Editing a nanobody against a Chamaesiphon HPt domain-containing protein

This site on an HPt domain-containing protein from Chamaesiphon posed a mixed chemical problem. Carboxylates from a loop and its neighbouring helix lay beside nonpolar helical surface, so a binder had to cover hydrophobic groups without leaving buried charges unpaired. All structures and binding outcomes here were computed, and none was measured.

Target: MNDLIDIDWEQLHQVSEDDPEFELELLNMLAEDVKVHITDLRQAVIDRDVVAIAHEAHYIKGASANVGIVSITALAKQIEQLAKEQPTANTAPLVEQMEIDLGRLETYLASKN

Starting nanobody: EVQLVESGGGLVQPGRSLTLSCAASGFTDSILRIGWYRQAPGKQRELVAAISRKSIRYADSVKGRFTISRDNAKNSIYLQMNSLRPEDTALYYCAATLIIPRERYWGQGTQVTVSS

Co-folded model of the target and the binder:
């Protein structure tokens, strides 16, 4: 189960107050919300808009961390840090990995329906 | 900021019913889950019932007796409490949970006392 995506189950259980139906609802809401913001982040990378890159990465980091999506949180943190400290760095590969990890989350969620 | 205002508490005899209301105001569009918690004297606060966009949860001790409902147009939730027992005596709080940002807001509480 966790082999496909790295979830901090302890944090997810705390946020959900140990409600499995609500946990799935949170993960689905996160996947939908983050997907929109990853699309905006990809466009910001194409446009080389460093301010937008940092802004979207910051949002994705906070949203994914709140429900315990460890891999997306870590990637978003790296992208945000690079945008602020090394604005000429190529963050496209990190965004590509984030898209892969989102796809793994979506596959997991589909398997629970 | 989110504000929650409870109402509907009171003193009732065992076996009777009450309806609690919770009106939410402020940035209510971000609320993911809202519900009722209760705290009896000398006990820890416990979940009674909660409602999200897709699910409803009840504590085992109230299943079949209590019903939670939501009126999104009025930004309100309700707790219909039937077949009340003395052990339901508690201060009942409405609470709203947001995930982005991760915050929880509490109302002031409304007292329910079930006594002969």
């Amino acid at each position: 189960m966790n082999d496909l995506i790295d979830i901090d189950w302890e944090q997810l259980h705390q946020v959900s107050e140990d409600d499995p139906e609500f946990e799935l609802e949170l993960l689905n809401m996160l996947a939908e919300d983050v997907k929109v913001h990853i699309t905006d982040l990809r466009q910001a990378v194409i446009d080389r808009d460093v301010v937008a890159i940092a802004h979207e990465a910051h949002y994705i980091k906070g949203a994914s961390a709140n429900v315990g999506i460890v891999s997306i949180t870590a990637l978003a943190k790296q992208i945000e840090q690079l945008a602020k400290e090394q604005p000429t760095a190529n963050t496209a590969p990190l965004v590509e990995q984030m898209e892969i990890d989102l796809g793994r989350l979506e596959t997991y969620l589909a398997s629970k329906n | 900021e989110v504000q929650l205002v409870e109402s509907g508490g009171g003193l009732v005899q065992p076996g009777r019913s009450l309806t609690l209301s919770c009106a939410a105001s402020g940035f209510t569009d971000s609320i993911l889950r809202i519900g009722w918690y209760r705290q009896a004297p000398g006990k820890q606060r416990e979940l009674v019932a909660a409602i999200s966009r897709k699910s409803i949860r009840y504590a085992d001790s109230v299943k079949g007796r209590f019903t939670i409902s939501r009126d999104n147009a009025k930004n309100s939730i309700y707790l219909q409490m039937n077949s009340l027992r003395p052990e339901d005596t508690a201060l009942y709080y409405c609470a709203a949970t947001l995930i982005i940002p991760r915050e929880r807001y509490w109302g002031q509480g409304t007292q329910v006392t079930v006594s002969s």

Numbering is sequential along each chain, with no antibody scheme. Initially, binder R33, Y37, R57 and R104 engaged the target's acidic loop, CDR2 held target E25, and CDR3 reached target Y59, A63 and N66. Each step edited the incumbent, the best binder so far.

Step 1. In our computational screen, I100→F and R102→Q in CDR3 were predicted to leave binding about unchanged. Phenylalanine kept target A63 but exchanged Y59 for L30, while glutamine kept target N66 and lost V15. The starting design remained the incumbent.

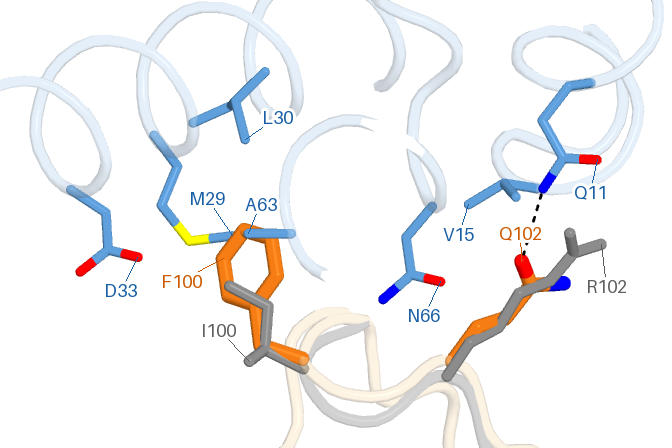
I100→F and R102→Q near target V15, L30, A63 and N66, with old side chains gray, new ones orange and target residues blue. Here and below, any dashes link polar atoms that lie close in one sampled model; only those that persist from model to model count as bonds in the text.

Step 2. According to the prediction, S55→T in CDR2, with I100→M and R102→K, made the binder better at holding the target. Where serine had only grazed the surface, threonine rested against target E21 and hydrogen-bonded to E25. Flexible methionine added target G62 to Y59 and A63, and lysine preserved arginine's contacts. All three were carried forward, their contributions unresolved.

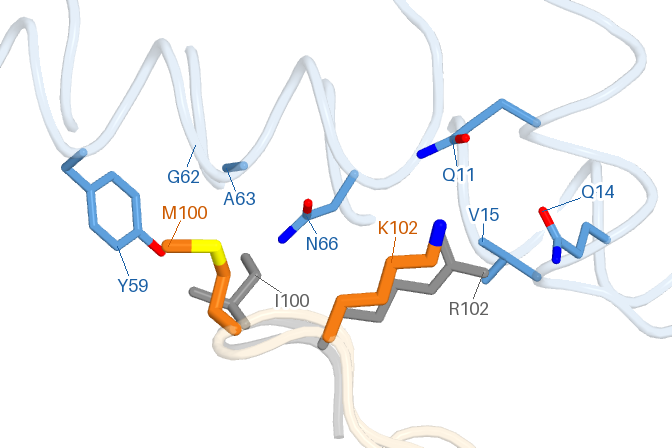
I100→M and R102→K near target V15, Y59, G62, A63 and N66.

Step 3. Following T55→K, R57→K and M100→H, predicted affinity decreased relative to the incumbent. Binder K55 gained a salt bridge to target E21 but lost threonine's hydrogen bond to E25. K57 lost arginine's bond to the target E17 backbone, and histidine retained only target Y59. The new charge pair apparently could not offset these losses.

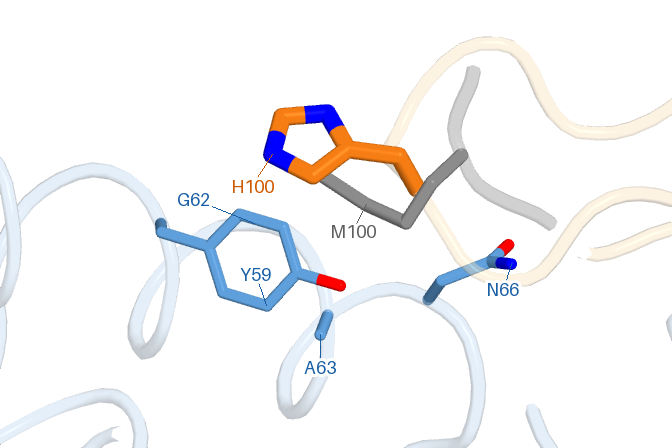
M100→H near target Y59, G62 and A63.

Step 4. Binding was modelled for S52→D, R57→F and T97→L, which together hurt it severely. No reliable pose emerged. Binder S52 had hydrogen-bonded to target E25 and R57 had lain against target D19, so adding an acid and removing a base plausibly mismatched this negative surface.

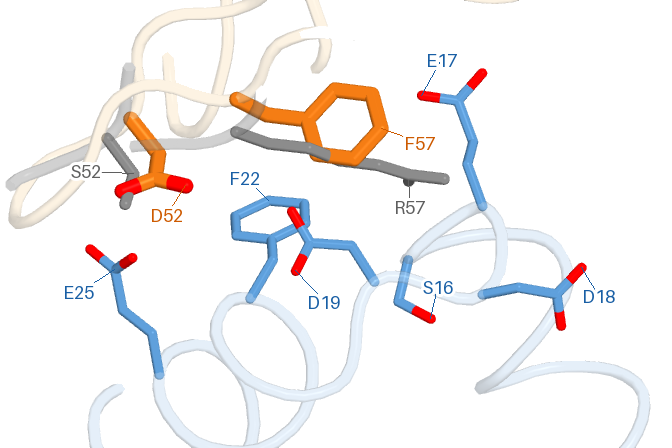
S52→D and R57→F near target E17, D19, F22 and E25.

Step 5. In our screen, S52→R, M100→H and K102→Y were predicted to weaken binding greatly. The binder could not be placed with confidence. Arginine might suit target E25 in charge yet overfill serine's space beside target F22, although the CDR3 edits could equally have been responsible.

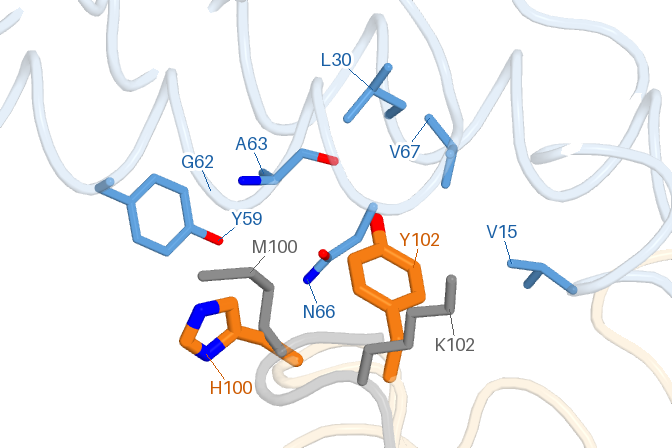
K102→Y and M100→H, laid onto the earlier pose, near target V15, Y59 and N66.

Step 6. According to the prediction, R33→S in CDR1 and R53→K in CDR2 left the binder worse at holding the target. Serine still touched target F22, but the salt bridges to target E17 and D19 and the bond to the S16 backbone disappeared. Binder K53 kept the backbone bond to target E25, making position 33 the likelier cause.

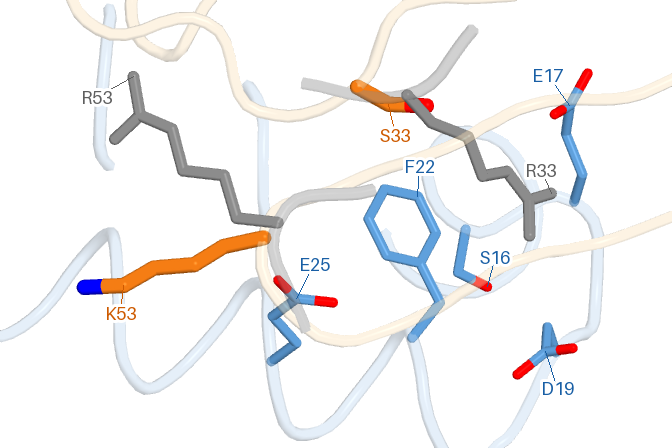
R33→S and R53→K near target S16, E17, D19, F22 and E25.

Step 7. Following T28→I and L32→V in CDR1, with S52→G, computed affinity increased over the incumbent. Valine met target F22, L26 and M29, where the incumbent's leucine had met only M29. Glycine gave up serine's hydrogen bond to target E25, but the binder's T55 backbone gained one, suggesting that CDR2 had settled closer. Position 28 made no persistent contact before or after. This design became the incumbent.

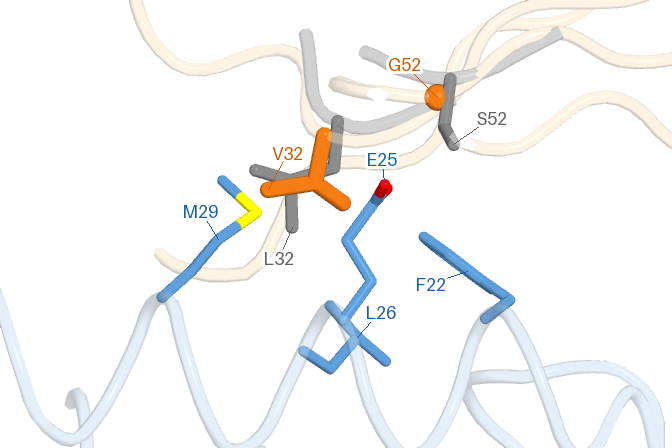
L32→V and S52→G near target F22, E25, L26 and M29.

Step 8. Binding was computed for G52→P, T55→V and R57→N, which hurt it badly. Proline lay against target F22 and E25, valine kept only target E21, and asparagine let go of the acidic loop. The backbones of binder R53 and K54 also released target E25, consistent with a disturbed CDR2.

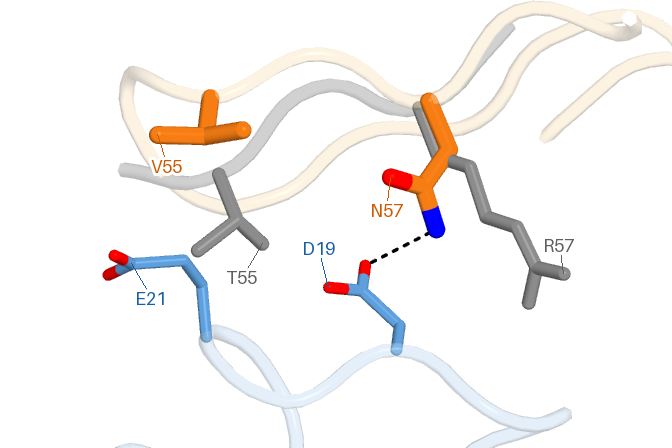
T55→V and R57→N near target D19 and E21, with the old binder laid onto the new pose.

Step 9. The pair V32→G and T55→V was predicted to weaken binding sharply. No dependable structure resulted. Glycine removed the side chain covering target F22, L26 and M29, while valine kept threonine's shape but lacked its hydroxyl for target E25. Either loss could have mattered.

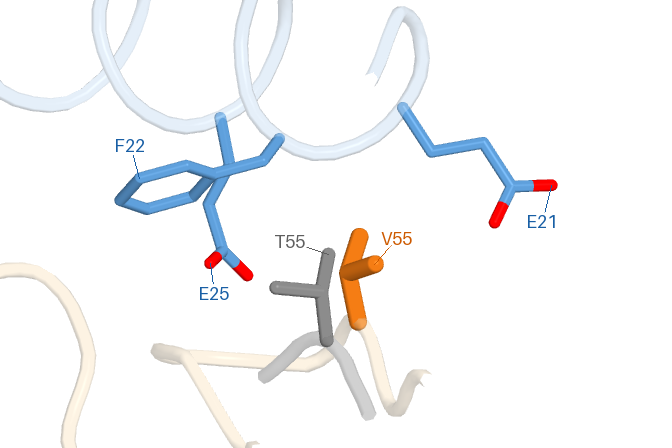
T55→V near target E21, F22 and E25.

Step 10. In the model, G52→H, K54→Y and R57→G made the binder far worse at holding the target. Its placement was uncertain. A ring at position 52 may have crowded target E25, and glycine had no side chain to reach target E17 and D19.

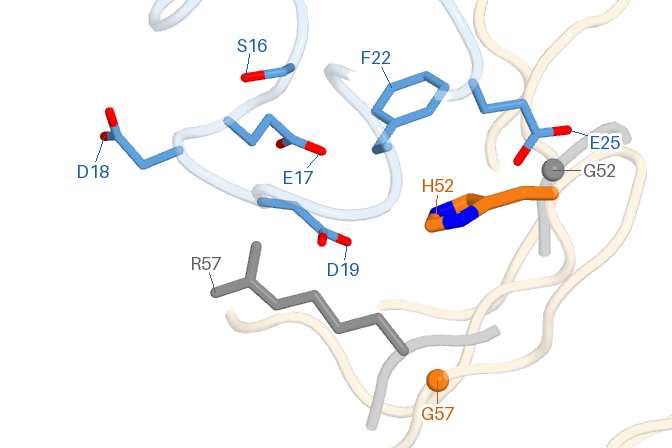
G52→H and R57→G near target E17, D19, F22 and E25.

Step 11. Following R57→L and R104→S, predicted affinity fell far below the incumbent's. Binder R57 had bonded to the backbone of target E17, and R104 had paired with its carboxylate. The variant gave no trustworthy pose, but losing both cations probably left the acidic loop poorly compensated.

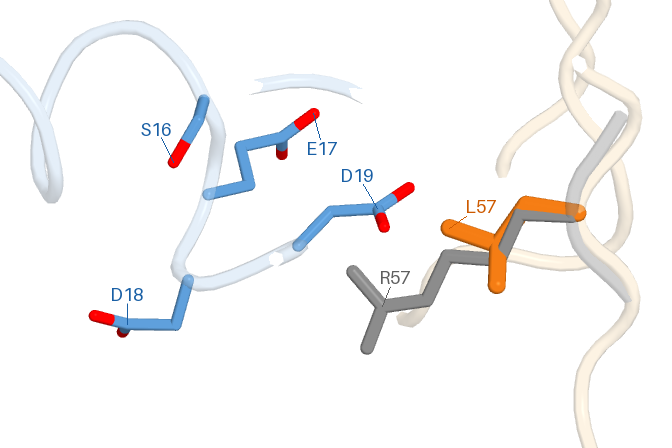
R57→L, laid onto the earlier pose, near target E17 and D19.

Step 12. Binding was modelled for V32→L, R57→E and K102→P, which hurt it greatly. New contacts could not be assigned. Leucine had been tolerated earlier, so suspicion fell on glutamate repelling target D19, or on proline removing lysine's contacts with target Q11, V15 and N66.

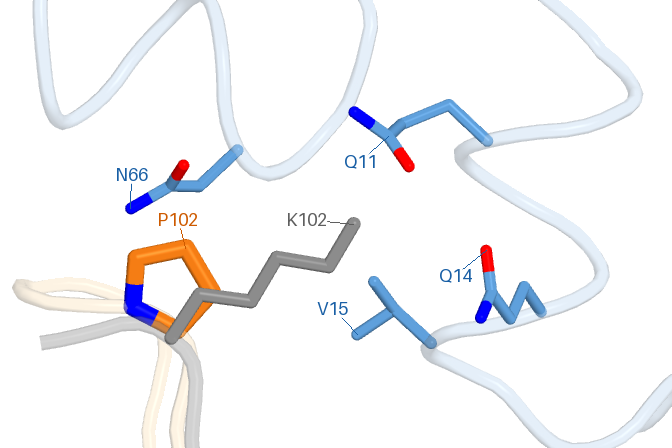
K102→P, laid onto the earlier pose, near target Q11, V15 and N66.

Step 13. In our screen, K54→V in CDR2 and T97→L in CDR3 were predicted to strengthen binding. Threonine had only brushed target V15, whereas leucine reached target F22, plausibly adding hydrophobic burial, although binder V32 lost that ring. Position 54 bonded to target E25 through its backbone, which valine also supplied. Both edits were kept. T97→L had also appeared in step 4, suggesting that its companions caused that loss.

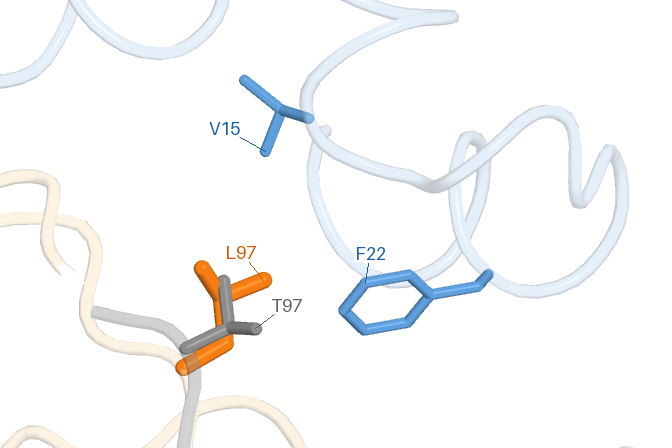
T97→L near target V15 and F22.

Step 14. According to the prediction, R33→Y and R53→Y made the binder much worse at holding the target. The arginines had formed salt bridges with target E17, D19 and E32. The variant adopted a different pose, with Y33 against target L26 and M29 and Y53 against target D33, V36 and H37. The charges may therefore have helped orient the binder.

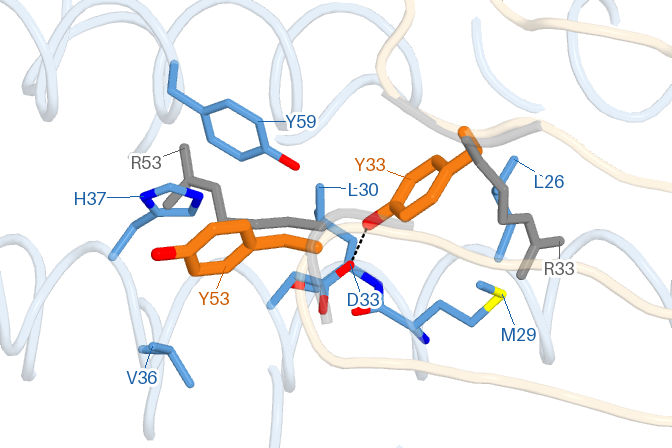
R33→Y and R53→Y near target L26, M29, D33 and H37, with the old binder laid onto the new pose.

Step 15. Following G52→I and T55→V, computed affinity decreased steeply relative to the incumbent. The complex had no well-defined arrangement. Added bulk and a missing hydroxyl beside target E25 offered a plausible explanation, as they would for step 8.

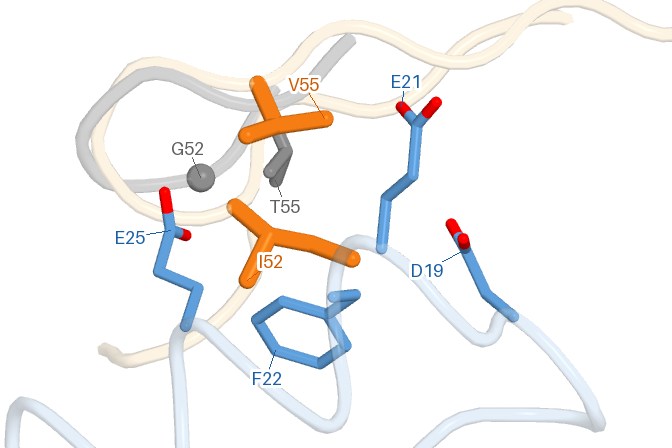
T55→V and G52→I, laid onto the earlier pose, near target E21, F22 and E25.

Step 16. Binding was computed for M100→W and K102→W, which hurt it severely. W100 kept target Y59 and A63 but lost G62, while W102 added target V67 to V15 and N66. Binder I99 lost target L26 and V67, so the indoles may have displaced it, though these modest changes hardly explained so large a drop.

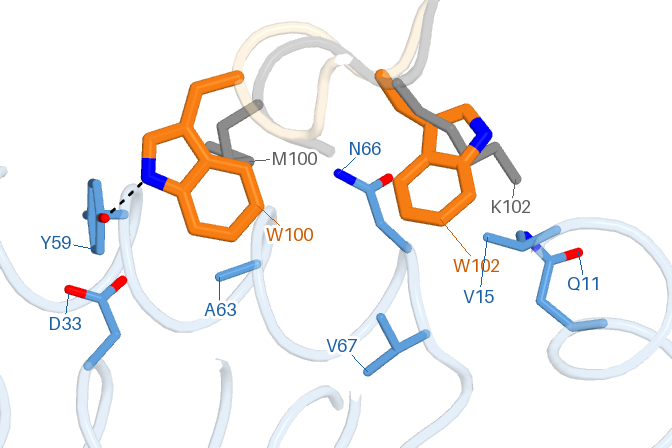
M100→W and K102→W near target V15, Y59, A63, N66 and V67.

The best design came from step 13 and carried T28→I, L32→V, S52→G, K54→V, S55→T, T97→L, I100→M and R102→K. It was predicted to bind far better than the start, with a confidently modelled interface.

Final nanobody: EVQLVESGGGLVQPGRSLTLSCAASGFIDSIVRIGWYRQAPGKQRELVAAIGRVTIRYADSVKGRFTISRDNAKNSIYLQMNSLRPEDTALYYCAALLIMPKERYWGQGTQVTVSS

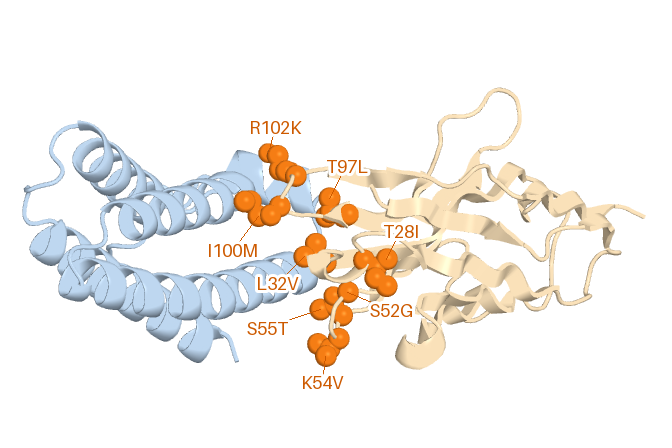
The final complex, with the target pale blue, the binder pale orange and side chains that differ from the start as orange spheres.

Because edits always came in groups, preferences at single positions remained inferences. The predictions favored arginines at binder positions 33, 57 and 104, alongside Y37, facing the target's acidic loop. Every design replacing R57 fared worse, even with lysine. Target E25 was best served by the backbone of binder residues 53 to 55 and a threonine hydroxyl at 55, with a very small residue at 52. Binder R53 also paired with target E32.

For the nonpolar surface, the predictions favored aliphatic binder residues at 32, 97 and 99 over target F22, L26, M29 and V67, with flexible methionine at 100 and lysine at 102. They argued against bulk at 52, valine at 55, paired tryptophans at 100 and 102, and added acids or lost arginines opposite the target's carboxylates.